# Side-chain substitutions in a minibinder against RecX

The target was the regulatory protein RecX from Escherichia coli O45:K1.

Target sequence: MTESTSRRPAYARLLDRAVRILAVRDHSEQELRRKLAAPIMGKNGPEEIDATAEDYERVIAWCHEHGYLDDSRFVARFIASRSRKGYGPARIRQELNQKGISREATEKAMRECDIDWCALARDQATRKYGEPLPTVFSEKVKIQRFLLYRGYLMEDIQDIWRNFAD

Starting binder sequence: MSFLDELERRIRAGEISGPELKREIERFIKENSPSGDPKAFSELPEEDGKRVMDLYRLFRALQ

Predicted structure:
């Protein structure tokens, strides 16, 4: 009797954990599912999570119902945040895929964002290599490799030397 | 003004940090849950639980 009242139902504990996770930042549904399913380290090593599949679905549905999960909102905010940190679209697409966002949802969000990827690529290059950007071929290749690593596309990279207005 | 109303005011005024908000919400849960467990969000009355989540949502929207 007292043992049953000292430990709340698995659904309730799972909901409490979901709330704590979502308090930190937005998550994709897949990201939240992975965190909820991860073992909790207890006194005697990893503890099993005794929640049923139905418990997980109840928590996820509750989060959607109240607007605390919204993959479209997550994707839009993720793209904006990663671009401000200097990452290009190829890397962002890869990261979204790993967070369980479909290619279709990712491309819709990319079409809807108003990000000038060429301008961002130029900003990243000038921060690392200075202004004006070097025009010697060997230096251009080095800059292009850096920007490819950051996830920019060659179609945007090739244009960073173009004379655009400020 | 209720405890949660004051938290909302502080959020809108930019007078509370994320860690600080978390501590204040945990305090509210502890004081308003039957178990006294600061992590027992699910023990709150439904309207209080909705209000708590709306405060988190508001805070993140204003970051």
């Amino acid at each position: 009797m007292t043992e049953s009242t000292s430990r709340r139902p698995a659904y309730a504990r799972l909901l409490d954990r979901a709330v704590r996770i979502l308090a930190v930042r937005d998550h994709s549904e897949q990201e939240l599912r992975r965190k909820l399913a991860a073992p909790i380290m207890g006194k005697n090593g990893p503890e099993e999570i005794d929640a049923t599949a139905e418990d997980y679905e109840r928590v996820i549905a509750w989060c959607h119902e109240h607007g605390y999960l919204d993959d479209s909102r997550f994707v839009a905010r993720f793209i904006a945040s990663r671009s401000r940190k200097g990452y290009g679209p190829a890397r962002i697409r890869q990261e979204l895929n790993q967070k369980g966002i479909s290619r279709e949802a990712t491309e819709k969000a990319m079409r809807e964002c108003d990000i000038d990827w060429c301008a961002l690529a130029r900003d990243q290059a000038t921060r690392k290599y200075g202004e004006p950007l070097p025009t010697v071929f060997s230096e251009k290749v080095k800059i292009q490799r850096f920007l490819l690593y950051r996830g920019y596309l060659m179609e945007d990279i090739q244009d960073i030397w173009r004379n655009f207005a400020d | 003004m209720s405890f949660l109303d004051e938290l909302e005011r502080r959020i809108r005024a930019g007078e509370i940090s994320g860690p600080e908000l978390k501590r204040e919400i945990e305090r509210f849960i502890k004081e308003n849950s039957p178990s006294g467990d600061p992590k027992a969000f699910s023990e709150l009355p439904e309207e209080d639980g909705k209000r708590v989540m709306d405060l988190y949502r508001l805070f993140r929207a204003l970051q």

All structures and binding effects described here were computed, and none was measured.

## 1. F to L at position 41

F41, in a binder loop, lay against L15, V19 and W62 of RecX and made a backbone hydrogen bond to its D16. Substitution with leucine was predicted to weaken binding, so the starting design remained the reference.

Of those partners, L41 retained only V19, and the binder shifted on the target. Leucine was probably too small to span the hydrophobic patch that the ring had covered.

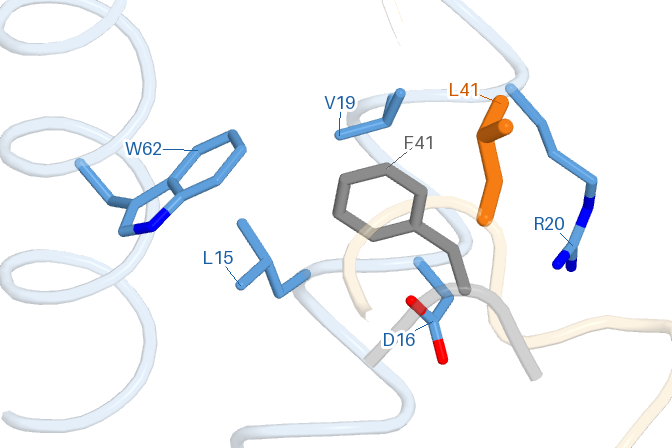
F to L at position 41, with the old side chain gray, the new one orange, and target residues L15, D16, V19, R20 and W62 blue. In every panel, a dashed line is a polar contact in that particular model; the text follows the consensus of the predictions, so the two can differ.

## 2. M to F at position 53

M53, in the binder's third helix, rested on target residues V19, W62 and Y68. Phenylalanine gave a predicted gain, and this variant became the reference.

The ring kept V19 and Y68 and exchanged W62 for L22 and A23, while the binder's R60 lost its packing against target R25. A broad, rigid side chain likely filled this nonpolar surface better than flexible methionine.

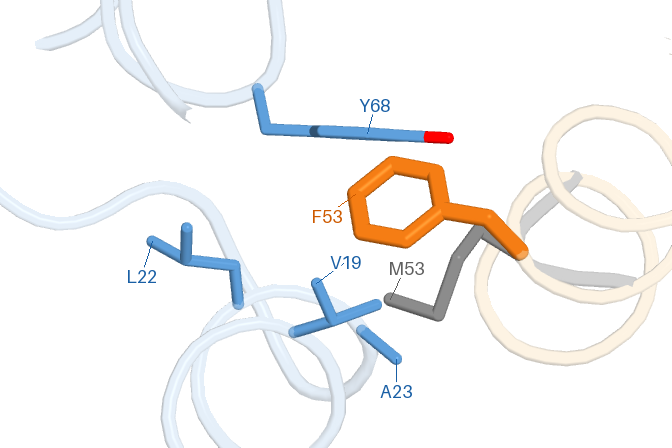
M to F at position 53 beside target V19, L22, A23 and Y68, with the old binder overlaid on the new pose.

## 3. R to D at position 57

R57, also in the third helix, hydrogen-bonded to the target's L22 backbone, touched A23 and R25, and formed a salt bridge with D26, while lying near the positive charges of target R73 and R77. The aspartate variant was a poorer predicted binder and was set aside.

D57 paired with R77 but gave up the arginine's contacts. Relieving the charge repulsion apparently did not repay that loss.

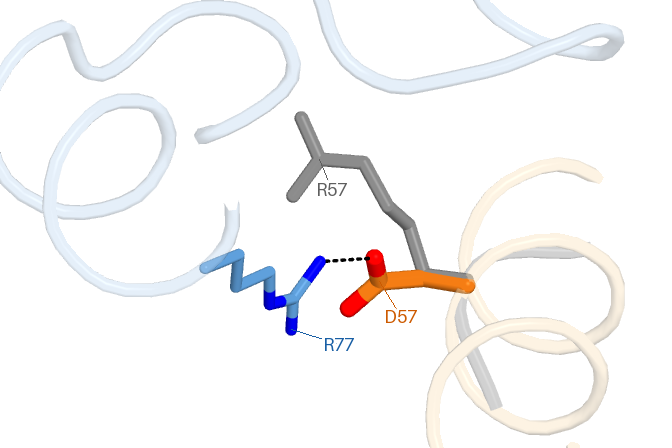
R to D at position 57 beside target R77, with the old binder overlaid on the new pose.

## 4. E to Q at position 43

The binder's loop residue E43 only grazed R8 of RecX. Glutamine in its place was predicted to impair binding, and the reference stood.

Q43 packed against R8, but binder residues A40 and F53 lost contact with target R8 and V19, respectively. Although new hydrogen bonds appeared elsewhere, removing a negative charge near an arginine may have cost more than they supplied.

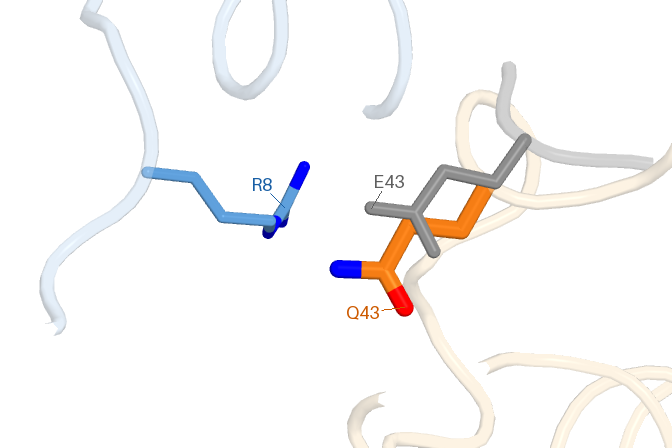
E to Q at position 43, shown with target R8.

## 5. K to N at position 39

In the same loop, K39 leaned on target R20 and made a backbone hydrogen bond to it. Asparagine was predicted to stabilize the complex and was carried forward.

N39 made only glancing contact with target R8, D16 and R20, so added contacts did not explain the gain. Removing a positive charge from the neighborhood of these arginines was a plausible cause.

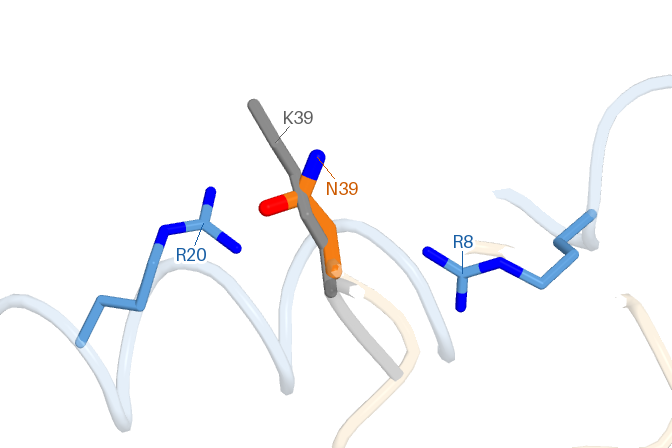
K to N at position 39, shown with target R8 and R20.

## 6. S to Y at position 42

The binder's loop residue S42 touched target L15 and hydrogen-bonded to D16 through both backbone and side chain. Tyrosine brought a large predicted loss and was not kept.

The variant could not be placed on RecX with confidence. Presumably the bulky ring did not fit where serine had, and it would have held its hydroxyl too far out to serve D16.

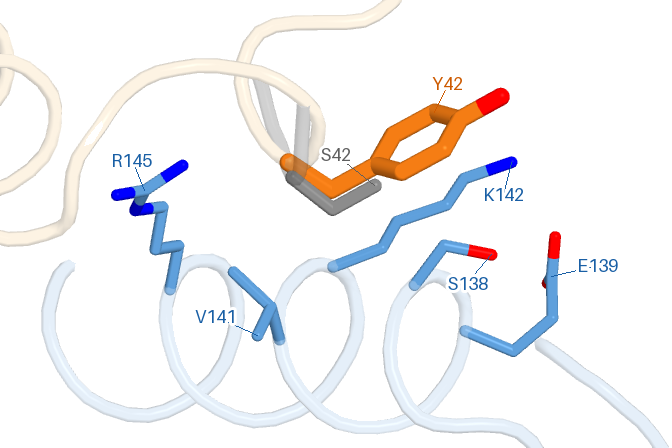
S to Y at position 42 with target S138, E139, V141, K142 and R145, the old binder overlaid on the new pose.

## 7. A to K at position 40

A40, in the binder loop, sat against target R8. Lysine here was predicted to destabilize the complex severely, leaving the reference unchanged.

No reliable binding arrangement emerged. The longer side chain may have crowded the approach of the loop to R8, with charge repulsion a possible further penalty.

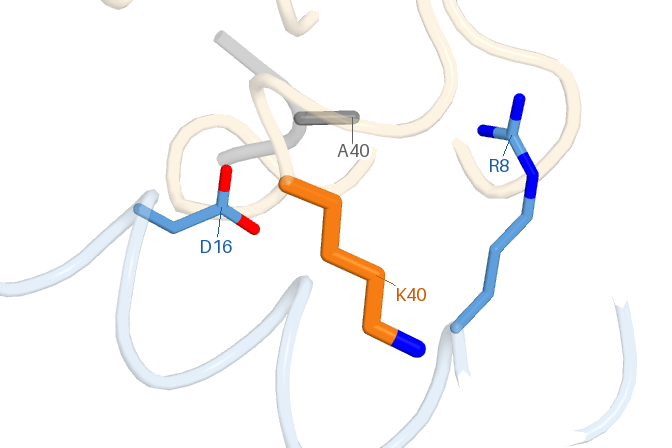
A to K at position 40, shown with target R8 and D16.

## 8. K to R at position 50

K50, in the binder's third helix, lightly brushed H66 and Y68 of RecX. With arginine, the design was a better predicted binder and became the new reference.

R50 hydrogen-bonded to the H66 backbone and lay against Y68. Since the charge was conserved, the benefit probably came from the reach and hydrogen-bonding geometry of the guanidinium group.

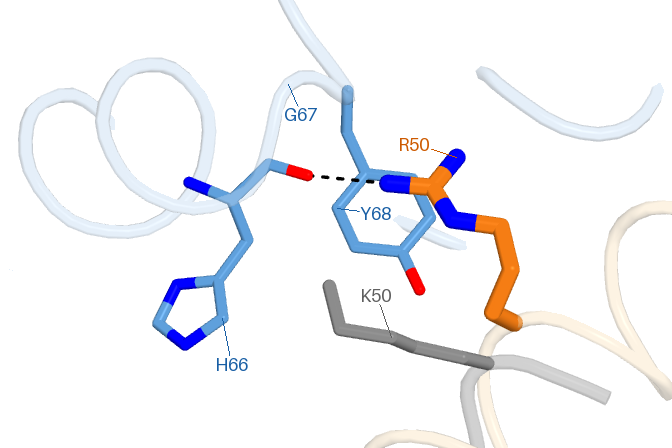
K to R at position 50, shown with target H66, G67 and Y68.

## 9. S to I at position 42

In this reference, the binder's S42 still touched target L15 and hydrogen-bonded to D16. Isoleucine was predicted to weaken binding greatly and was discarded.

I42 packed against L15 and D16 and preserved the backbone hydrogen bond, but the side-chain bond disappeared. Elsewhere, binder R57 lost a hydrogen bond to the target's A23 backbone. Together with the tyrosine variant, this suggested that D16 needed a small, polar partner.

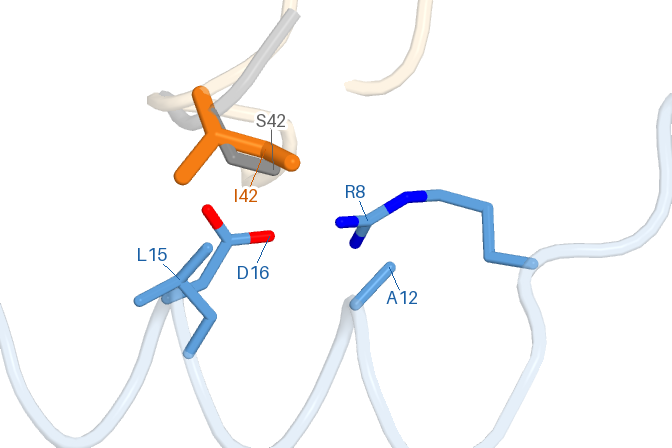
S to I at position 42, shown with target R8, A12, L15 and D16.

## 10. F to Y at position 41

The binder's F41 now rested on target V19 and retained its backbone hydrogen bond to D16. Adding a hydroxyl to the ring produced a predicted loss, so phenylalanine stayed.

Y41 kept those contacts and added packing against target D16 and R20. Among changes elsewhere, binder F53 lost target V19, and binder R57 lost its bond to the A23 backbone. The polar hydroxyl may have suited the hydrophobic patch poorly, forcing adjustments across the interface.

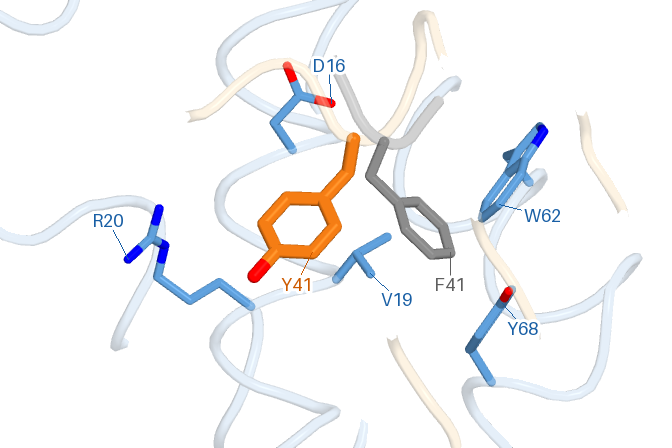
F to Y at position 41, shown with target D16, V19, R20, W62 and Y68.

## 11. A to W at position 40

The small loop residue A40 remained in contact with R8 of RecX. The tryptophan variant was a far poorer predicted binder and was dropped.

Its position on the target was uncertain. Because neutral tryptophan and charged lysine fared alike, size seemed the likelier common problem.

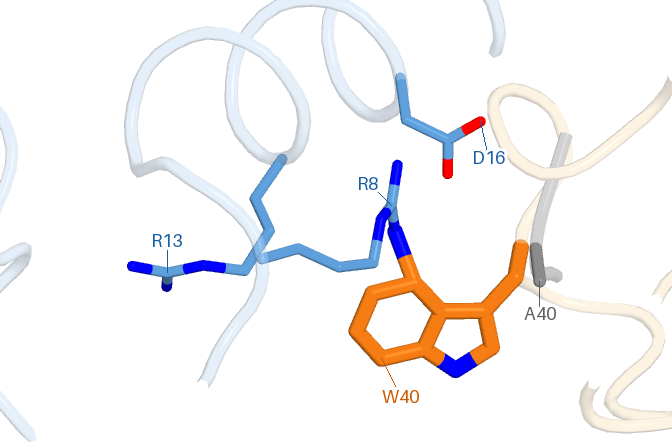
A to W at position 40 with target R8, R13 and D16, the old binder overlaid on the new pose.

## 12. F to M at position 53

The binder's F53 covered target V19, L22, A23 and Y68. Restoring the original methionine was predicted to impair binding sharply, and the reference was retained.

M53 reached V19 and Y68 but neither L22 nor A23, and several loop contacts rearranged. This reversal supported the inference that the ring's value lay in its wider coverage of the target helix.

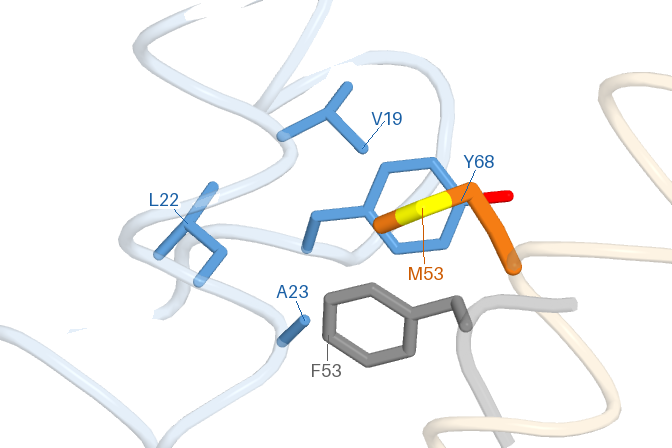
F to M at position 53, shown with target V19, L22, A23 and Y68.

## 13. R to I at position 57

The binder's R57 hydrogen-bonded to the backbones of target L22 and A23, lay along A23 and R25, and paired with D26, close to the like charge of R77. A large predicted loss followed substitution with isoleucine, which was not adopted.

I57 touched target Y68 instead, and the binder moved. Like aspartate, isoleucine lacked arginine's length, positive charge and hydrogen-bond donors, which probably anchored this end of the helix.

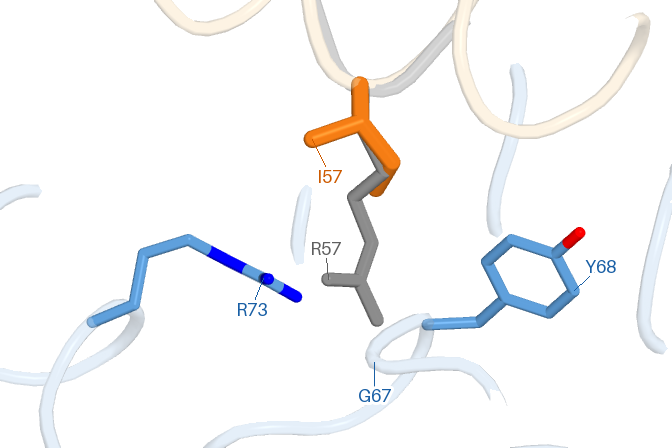
R to I at position 57 with target G67, Y68 and R73, the old binder overlaid on the new pose.

## 14. R to W at position 50

From the third helix, R50 engaged the target's H66 backbone and Y68. Tryptophan was predicted to destabilize the complex markedly, so arginine remained.

There was no dependable pose from which to read contacts. A rigid indole may have been unable to fit where the flexible, charged chains of lysine and arginine had.

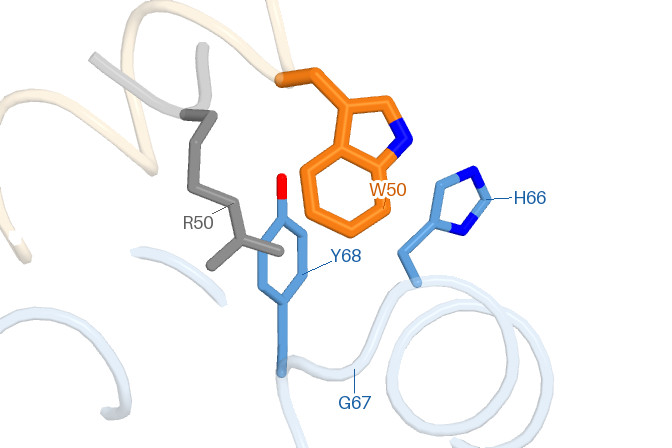
R to W at position 50, shown with target H66, G67 and Y68.

## 15. G to E at position 18

G18, in the binder's second helix, had no consistent contact with RecX. Glutamate was predicted to improve binding and entered the reference.

E18 likewise made no lasting contact, although binder Y56 now touched target V24. The contacts offered no direct explanation. Glutamate favors helices more than glycine does and might have steadied the fold, or its charge might have complemented the arginine-rich site from a distance.

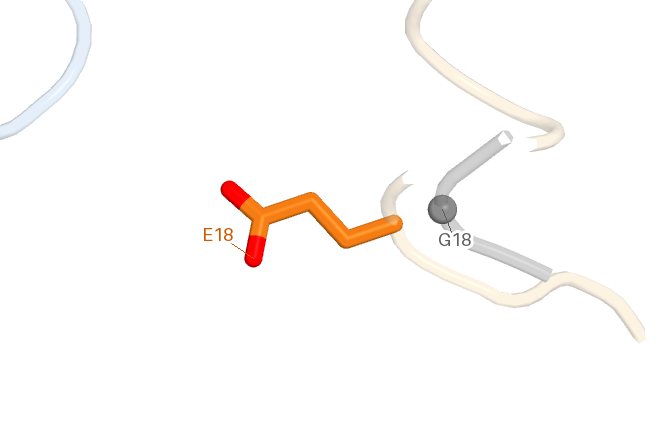
G to E at position 18, with no target residue near enough to be drawn.

## The final design and what RecX favored

Variant 15 was the best overall and a far better predicted binder than the start, with a confidently modelled interface. It carried G to E at position 18, K to N at position 39, K to R at position 50 and M to F at position 53.

Final binder sequence: MSFLDELERRIRAGEISEPELKREIERFIKENSPSGDPNAFSELPEEDGRRVFDLYRLFRALQ

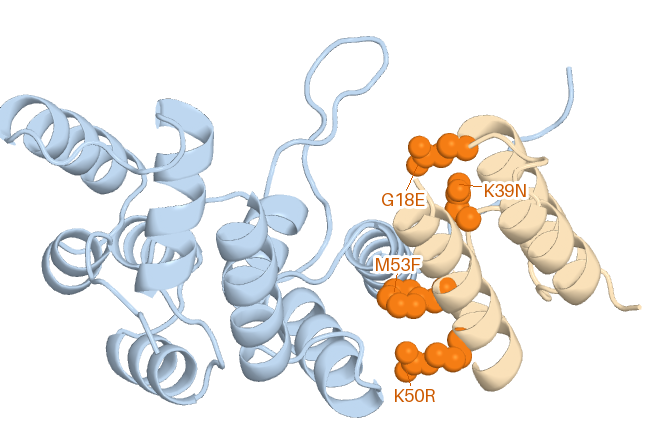
The final complex, with RecX pale blue, the binder pale orange, and side chains that differ from the start as orange spheres.

The predictions favored an interface shared between the binder's loop and third helix. In the loop, they preferred a small residue at position 40 against target R8, phenylalanine at 41 over V19, and serine at 42 to bond with D16. Acidic residues appeared to suit the surroundings of R8: the binder's D37 formed a salt bridge with it, and glutamate was preferred to glutamine at 43. At 39, neutral asparagine was preferred to lysine.

In the helix, the predictions favored phenylalanine at 53 across target V19, L22, A23 and Y68. It was flanked by arginine at 50, reaching the target's H66 backbone, and arginine at 57, reaching D26 and the backbones of L22 and A23. Away from the interface, glutamate was favored over glycine at 18. The largest predicted losses argued against bulk at 40 or 42, tryptophan at 50, a return to methionine at 53, and a short hydrophobic side chain at 57.